# Shaping an antibody against a rhodanese-like domain

Our target is a bacterial rhodanese-like domain protein: MKTIDLAALRAALASSGAAMLLEALPERYFREGHLPGAVHFPHDNVAARAAAVLPDRRARIVVYCASDTCKNSHQAAEELVRLGYEDVAVFVGGKKEWLAAGLPLETEVR

We start from this antibody Fv, with each chain numbered sequentially: VH: EVQLVQSGAEVKKPGESLKISCKGSGYTFTDYTIGWVRQMPGKGLEWMGDINLVLSRITYSEKFKVQVTISADKSISTAYLQWSSLKASDTAMYYCARGPEDFGTDESLFFTYWGQGTLVTVSS VL: DIVMTQTPLSLSVTPGQPASISCRSSQSDPDIDLSGYLHWYLQKPGQSPQLLIYKASNRFSGVPDRFSGSGSGTDFTLKISRVEAEDVGVYYCSQNYGVSITFGQGTKVEIK

A model of the two together, with the target as the first chain:
Amino acid sequence: MKTIDLAALRAALASSGAAMLLEALPERYFREGHLPGAVHFPHDNVAARAAAVLPDRRARIVVYCASDTCKNSHQAAEELVRLGYEDVAVFVGGKKEWLAAGLPLETEVR
Amino acid sequence: EVQLVQSGAEVKKPGESLKISCKGSGYTFTDYTIGWVRQMPGKGLEWMGDINLVLSRITYSEKFKVQVTISADKSISTAYLQWSSLKASDTAMYYCARGPEDFGTDESLFFTYWGQGTLVTVSS
Amino acid sequence: DIVMTQTPLSLSVTPGQPASISCRSSQSDPDIDLSGYLHWYLQKPGQSPQLLIYKASNRFSGVPDRFSGSGSGTDFTLKISRVEAEDVGVYYCSQNYGVSITFGQGTKVEIK
């Protein structure tokens, strides 16, 4: 599974062709705070969720969850690759690394 | 050794205020969520709410959110549950419990360590 | 709130025999999988609850291997392969998939 570090993630989010950023955690954690621009994308039922929010299989996709011990993001990313998504990476450090770097979270639900 | 030590049993009258405590030791207190669970006499477990100490976020059960206040003092590794006006129906055992390391470290919110409980008796 | 329904509510078991406890979610969407958010606790008489199984099937540290959890979606099972006297108490399932954490009603396990 392809991974992305914090510096590369920040660069990807700043670009004009910004990556689709997916949080693979339950709704309660998403509501407590998520990375700016993240879409709620729990690790279950990935096929139906992907059909709803990821119409382009060539889109640049980054999946994260809580921390480097969180399996949800890898599970979701592996299923996306199996479904034919071509550019999927995991931000392994997750929400924990983002906060440790002093970066802000959003609480807006979409 | 991870420990959650709760304040002692309380005997109160309706209308009185109360603040009970849960002190964590043997771990980094501010890396975890502390939950509060009520058990009425002879009944099951009810989640009342929790405090995510990393984000300083409090989530309440809808049933309890107007009845209690959850708080913490990070400088002394202590979480609190408090009532401004107790009712006889508040008679119960109250447990604090620690979740896994916060940010849902792939383990979601399940309670790995529990305090010994604080028995609150409210009677006229 | 997601309601967790346990069956049976009471179970009387001969020592050394197996026991099985079911936990089912009120969540009716067949595409929802609670297995990452479904946990089992035991409250022995006069004690605080203790974690047995987290995320449907993972035994917590120190839990004997006679305890196992299984299930996916909205239906889950706790099994005790050989019930011992120390296993008596009330077993609760719990979920945190939803915003609120909820417990099942409890299953009282006794030795007959």

Every structure and binding outcome here comes from prediction, and nothing has been measured.

## Step 1: Heavy-chain Thr33Tyr

Let's begin in CDR-H1 with Thr33Tyr, replacing a threonine that has no steady contact with the target. Computed binding stays about level, so the starting sequence remains our working design, the one we build on. The tyrosine does reach target Tyr29 and Glu32, and it hydrogen-bonds to the glutamate. Perhaps that bond only repays the cost of pulling water off the partners.

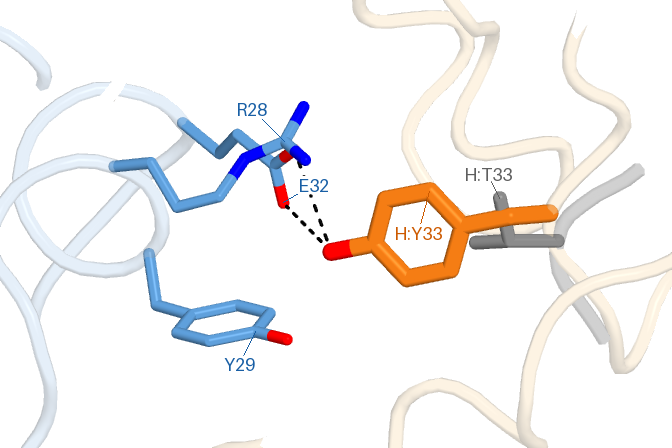
Heavy-chain Thr33Tyr, with the old side chain gray, the new one orange, and target Arg28, Tyr29 and Glu32 blue. These views use one predicted model apiece and draw its polar contacts as dashes; only those that persist from model to model count as bonds in the text.

## Step 2: Light-chain Tyr37Asp

In CDR-L1, Tyr37Asp replaces a tyrosine that rests against target Pro26 and His43 and hydrogen-bonds to Asn72. This is expected to hurt, and we keep the tyrosine. Aspartate only grazes Pro26. A short, charged side chain probably can neither cover the surface the ring covers nor reach its hydrogen-bond partner.

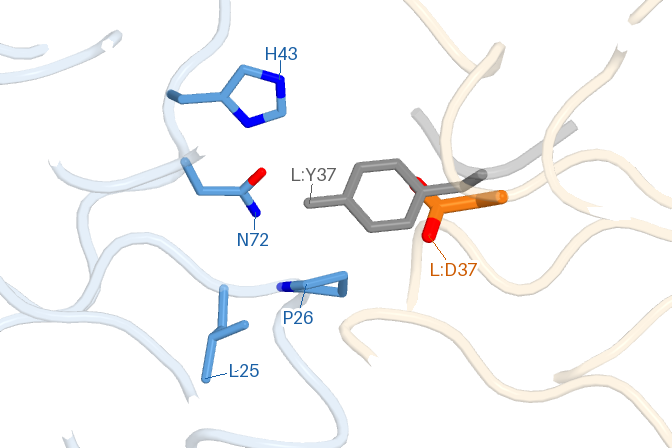
Light-chain Tyr37Asp with target Leu25, Pro26, His43 and Asn72.

## Step 3: Heavy-chain Thr105Pro

Now to CDR-H3 and Thr105Pro, where the threonine brushes target Ala66, Ser67 and Cys70. Computed binding goes up, and proline joins the working design.

The proline itself just skims target Thr69, but look at its neighbours. Heavy-chain Phe103 gains a backbone hydrogen bond to target Ser67, and heavy-chain Glu107 settles against target Leu25. Proline restricts the backbone, so it may hold the loop in a shape that presents those neighbours better.

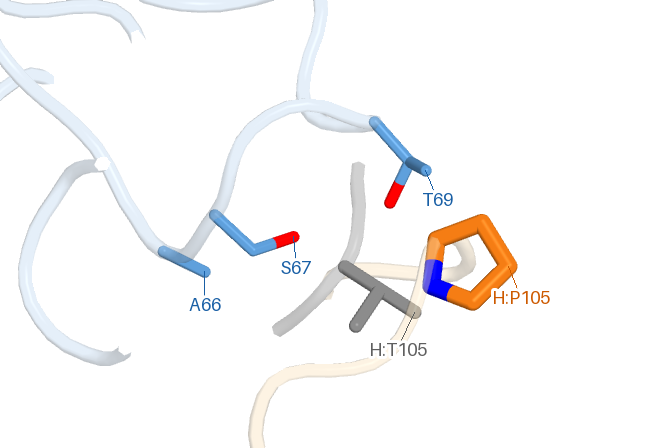
Heavy-chain Thr105Pro with target Ala66, Ser67 and Thr69.

## Step 4: Heavy-chain Thr33Tyr

With that proline in place, we return to Thr33Tyr. The threonine still has no steady target partner. The prediction is again about even, and threonine stays.

Tyrosine lies against target Glu32 and hydrogen-bonds to it. Elsewhere, heavy-chain Thr59 and Leu109 and light-chain Val99 close around target Arg28, while Leu109 loses its backbone hydrogen bond to target Tyr29. These changes may simply cancel.

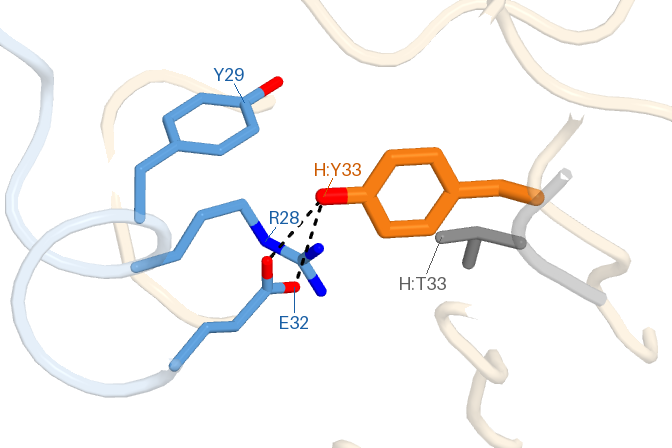
Heavy-chain Thr33Tyr with target Arg28, Tyr29 and Glu32.

## Step 5: Light-chain Ile101Asp

Ile101Asp puts a negative charge in CDR-L3, where isoleucine lightly touches target Arg28. What would you expect? We get a large predicted loss, and isoleucine stays.

The aspartate does form a salt bridge with Arg28, and light-chain Asn96 gains a hydrogen bond to target Tyr29, so the contacts don't explain the loss. Possibly isoleucine supports the loop from within, in a place where burying a charge is costly.

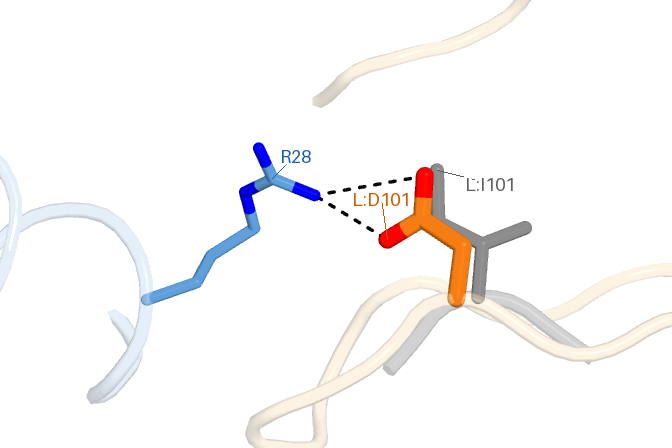
Light-chain Ile101Asp with target Arg28.

## Step 6: Heavy-chain Thr33Asp + Glu107Phe + Phe110Tyr

Here Thr33Asp + Glu107Phe + Phe110Tyr arrive together. Glu107, in CDR-H3, lies against target Leu25 and Cys70, while the other two have no steady target contact. The variant comes out far behind in the prediction and is set aside.

Phe107 covers target Leu25, Pro26 and Tyr29, with a backbone hydrogen bond to Tyr29. Neither Asp33 nor Tyr110 engages the target. An extra acid near target Glu32 could be unfavorable, but we can't single out one replacement.

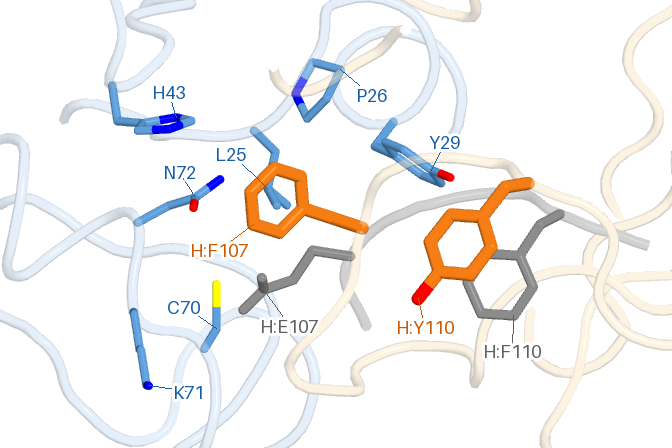
Heavy-chain Glu107Phe + Phe110Tyr with target residues including Leu25, Pro26, Tyr29 and Cys70.

## Step 7: Heavy-chain Ser108Phe

Also in CDR-H3, Ser108Phe replaces a serine that makes a backbone hydrogen bond to target Tyr29. Computed binding goes down, so we retain serine. The ring presses on target Pro26 and Tyr29, but the hydrogen bond is gone, and heavy-chain Glu107 loses touch with target Cys70. The added bulk probably nudges the loop out of position.

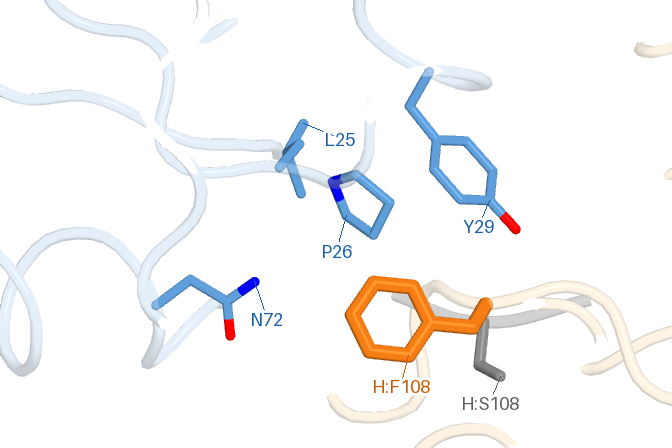
Heavy-chain Ser108Phe with target Leu25, Pro26, Tyr29 and Asn72.

## Step 8: Light-chain Ile101Tyr

Ile101Tyr puts an aromatic ring in place of the isoleucine that grazes target Arg28. It is expected to hurt badly, and we leave it behind. The complex can't be modelled reliably, so we have no new contacts to read. Since both aspartate and tyrosine fare poorly, this position may need a nonpolar side chain of about isoleucine's size.

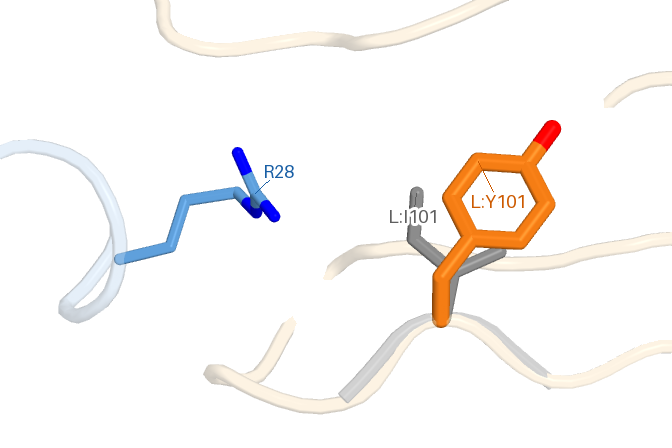
Light-chain Ile101Tyr, laid onto the working design's pose, with target Arg28.

## Step 9: Light-chain Asp31Tyr

Back in CDR-L1, Asp31Tyr replaces an aspartate in faint contact with target Asp44 and Asn45. There is little predicted change, and the working design stands. Tyrosine leans on Asn45. Dropping a charge and adding a ring to so little effect suggests a tolerant spot at the edge of the interface.

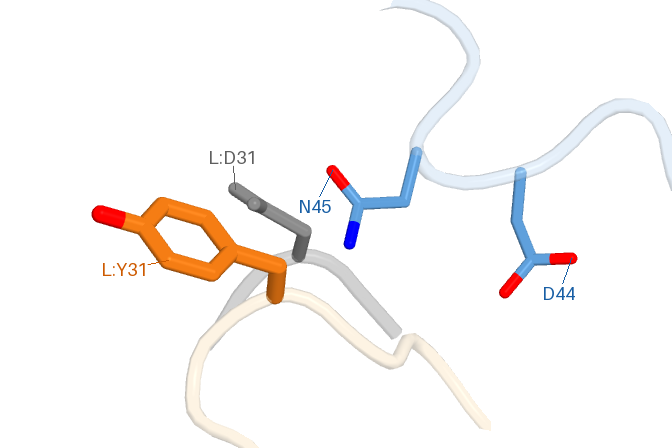
Light-chain Asp31Tyr with target Asp44 and Asn45.

## Step 10: Heavy-chain Leu109Gln

Consider Leu109Gln in CDR-H3, where leucine makes a backbone hydrogen bond to target Tyr29. Computed binding goes down sharply, and leucine stays. Glutamine rests against Tyr29, but without that bond. How can a side chain affect a backbone contact? Leucine's hydrophobic bulk may seat this part of the loop in a way that polar glutamine cannot.

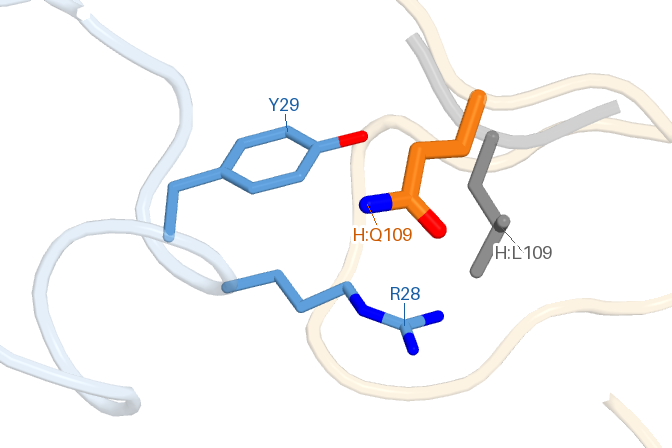
Heavy-chain Leu109Gln with target Arg28 and Tyr29.

## Step 11: Heavy-chain Pro105Thr + Leu109Gln + light-chain Gly98Glu

This step combines heavy-chain Pro105Thr + Leu109Gln with light-chain Gly98Glu. Beforehand, the proline skims target Thr69, the leucine has its backbone bond to target Tyr29, and the CDR-L3 glycine brushes target Arg28. The result is a large predicted loss, and we keep none of them.

No dependable binding pose emerges. Earlier steps argue against both heavy-chain replacements, so they may be enough to account for this, and the glutamate's own effect remains unknown.

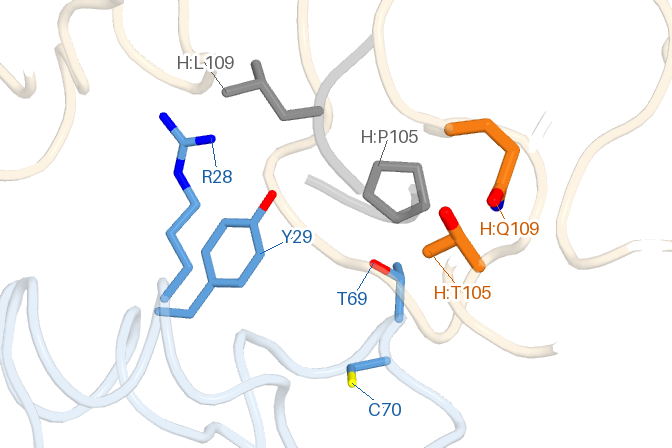
Heavy-chain Pro105Thr + Leu109Gln with target Arg28, Tyr29, Thr69 and Cys70.

## Step 12: Light-chain Asn96Pro

Asn96Pro changes a CDR-L3 asparagine that lightly touches target Arg28 and Tyr29. It comes out ahead in the prediction, and we carry it forward.

Proline has no steady target contact, but nearby light-chain Gly98 gains a backbone-to-backbone hydrogen bond with target Arg28. As in step 3, the likely benefit is a loop shape that puts a neighbour in position.

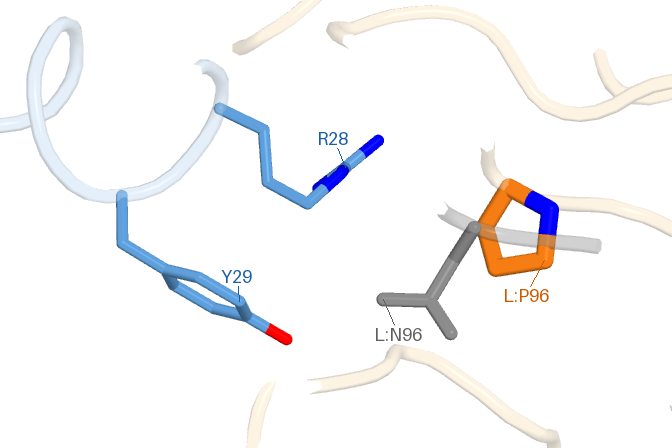
Light-chain Asn96Pro with target Arg28 and Tyr29.

## Step 13: Heavy-chain Thr33Tyr + Asp102Ile + light-chain Asp31Ser

Now take heavy-chain Thr33Tyr + Asp102Ile with light-chain Asp31Ser. Neither Thr33 nor Asp102, in CDR-H3, steadily contacts the target, and Asp31 only grazes target Asn45. The combination is expected to help, and all three enter the working design.

Tyr33 sits against target Tyr29 and Glu32, hydrogen-bonding to the latter, while Ser31 touches and hydrogen-bonds to target Asn45. Ile102 finds no steady partner. Heavy-chain Thr59 and light-chain Val99 also move against target Arg28. The added contacts may matter, as may the removal of two negative charges, but no replacement can claim the credit. Remember that Tyr33 alone makes little difference in earlier backgrounds.

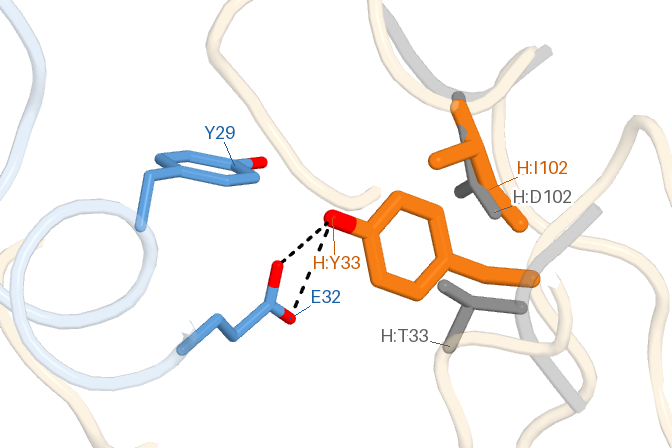
Heavy-chain Thr33Tyr + Asp102Ile with target Tyr29 and Glu32.

## Step 14: Light-chain Ser31Arg

Ser31Arg replaces that new serine, which touches and hydrogen-bonds to target Asn45. Computed binding hardly moves, so serine stays. Arginine keeps contact with Asn45 without the hydrogen bond, and heavy-chain Arg57 loses its bond to the backbone of target Glu32. Neither bond seems essential, and position 31 again looks tolerant.

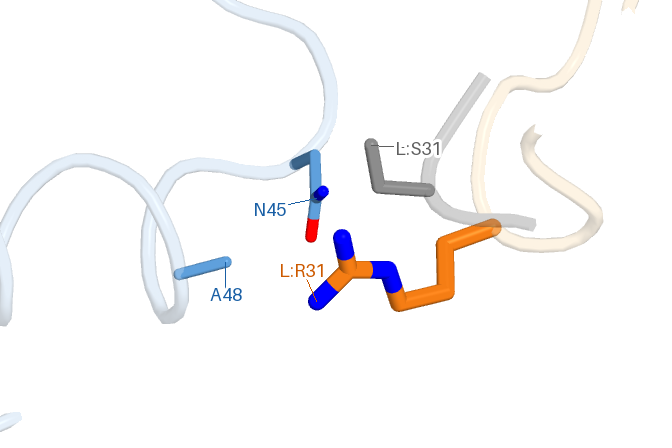
Light-chain Ser31Arg with target Asn45 and Ala48.

## Step 15: Heavy-chain Glu107Trp + light-chain Tyr97Asn + Val99Gln

Here heavy-chain Glu107Trp comes with light-chain Tyr97Asn + Val99Gln. The glutamate lies across target Leu25, Pro26, Cys70 and Asn72. In CDR-L3, the tyrosine hydrogen-bonds to target Asp44, and the valine contacts target Glu27, Arg28 and Arg31, with a backbone bond to Arg28. The prediction is roughly a tie, leaving the working design unchanged.

Trp107 meets target Pro26, His43 and Asn72, with a hydrogen bond to Asn72 and a backbone bond to Tyr29. Asn97 has no steady contact, while Gln99 keeps the backbone bond and touches both target arginines. Light-chain Gly98 loses its bond to target Arg28, and heavy-chain Arg57 no longer rests on target Glu32. Gains and losses plausibly offset each other.

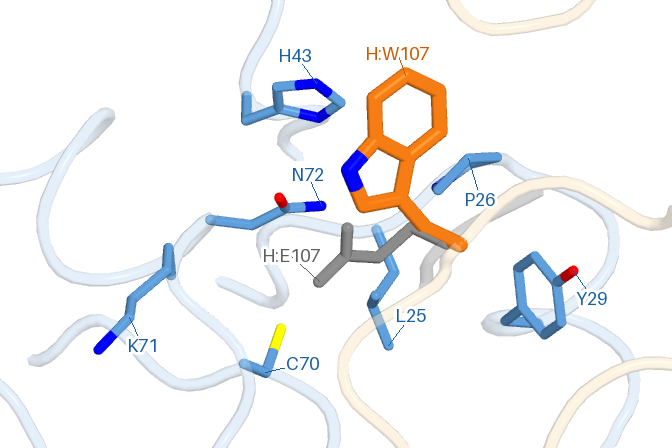
Heavy-chain Glu107Trp with target residues including Pro26, Tyr29, His43 and Asn72.

## What this target wants from a binder

The best of the series is the design from step 13, which comes out far ahead of the start in the prediction and has a confidently modelled interface. It carries heavy-chain Thr33Tyr + Asp102Ile + Thr105Pro and light-chain Asp31Ser + Asn96Pro.

Here is its sequence: VH: EVQLVQSGAEVKKPGESLKISCKGSGYTFTDYYIGWVRQMPGKGLEWMGDINLVLSRITYSEKFKVQVTISADKSISTAYLQWSSLKASDTAMYYCARGPEIFGPDESLFFTYWGQGTLVTVSS VL: DIVMTQTPLSLSVTPGQPASISCRSSQSDPSIDLSGYLHWYLQKPGQSPQLLIYKASNRFSGVPDRFSGSGSGTDFTLKISRVEAEDVGVYYCSQPYGVSITFGQGTKVEIK

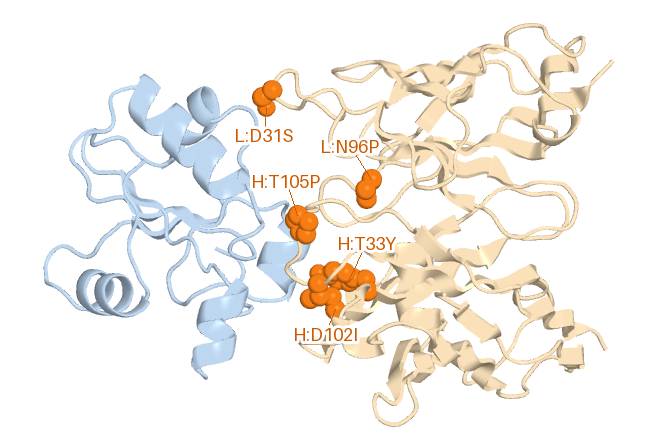
The whole final complex, with the target pale blue, the binder pale orange, and side chains that differ from the start as orange spheres.

So what do the predictions favor? The modelled interface centres on target Arg28, Tyr29 and Glu32. Arg28 takes a salt bridge from heavy-chain Asp50 and backbone bonds from light-chain Gly98 and Val99. Glu32 takes hydrogen bonds from heavy-chain Tyr33, Asn52 and Arg57. Alongside, heavy-chain Leu55 and Phe103 provide nonpolar cover around target Leu99, though most of these positions are never varied alone.

The direct comparisons favor proline at heavy-chain 105 and light-chain 96, an aromatic tyrosine at light-chain 37, a small serine at heavy-chain 108, and aliphatic side chains at heavy-chain 109 and light-chain 101. Light-chain 31 accepts quite different residues.

They disfavor aspartate at light-chain 37, an acid or a large ring at light-chain 101, a bulky ring at heavy-chain 108, and glutamine at heavy-chain 109. Above all, the predictions seem to favor side chains that support the shape of the binding loops over those that merely add a contact.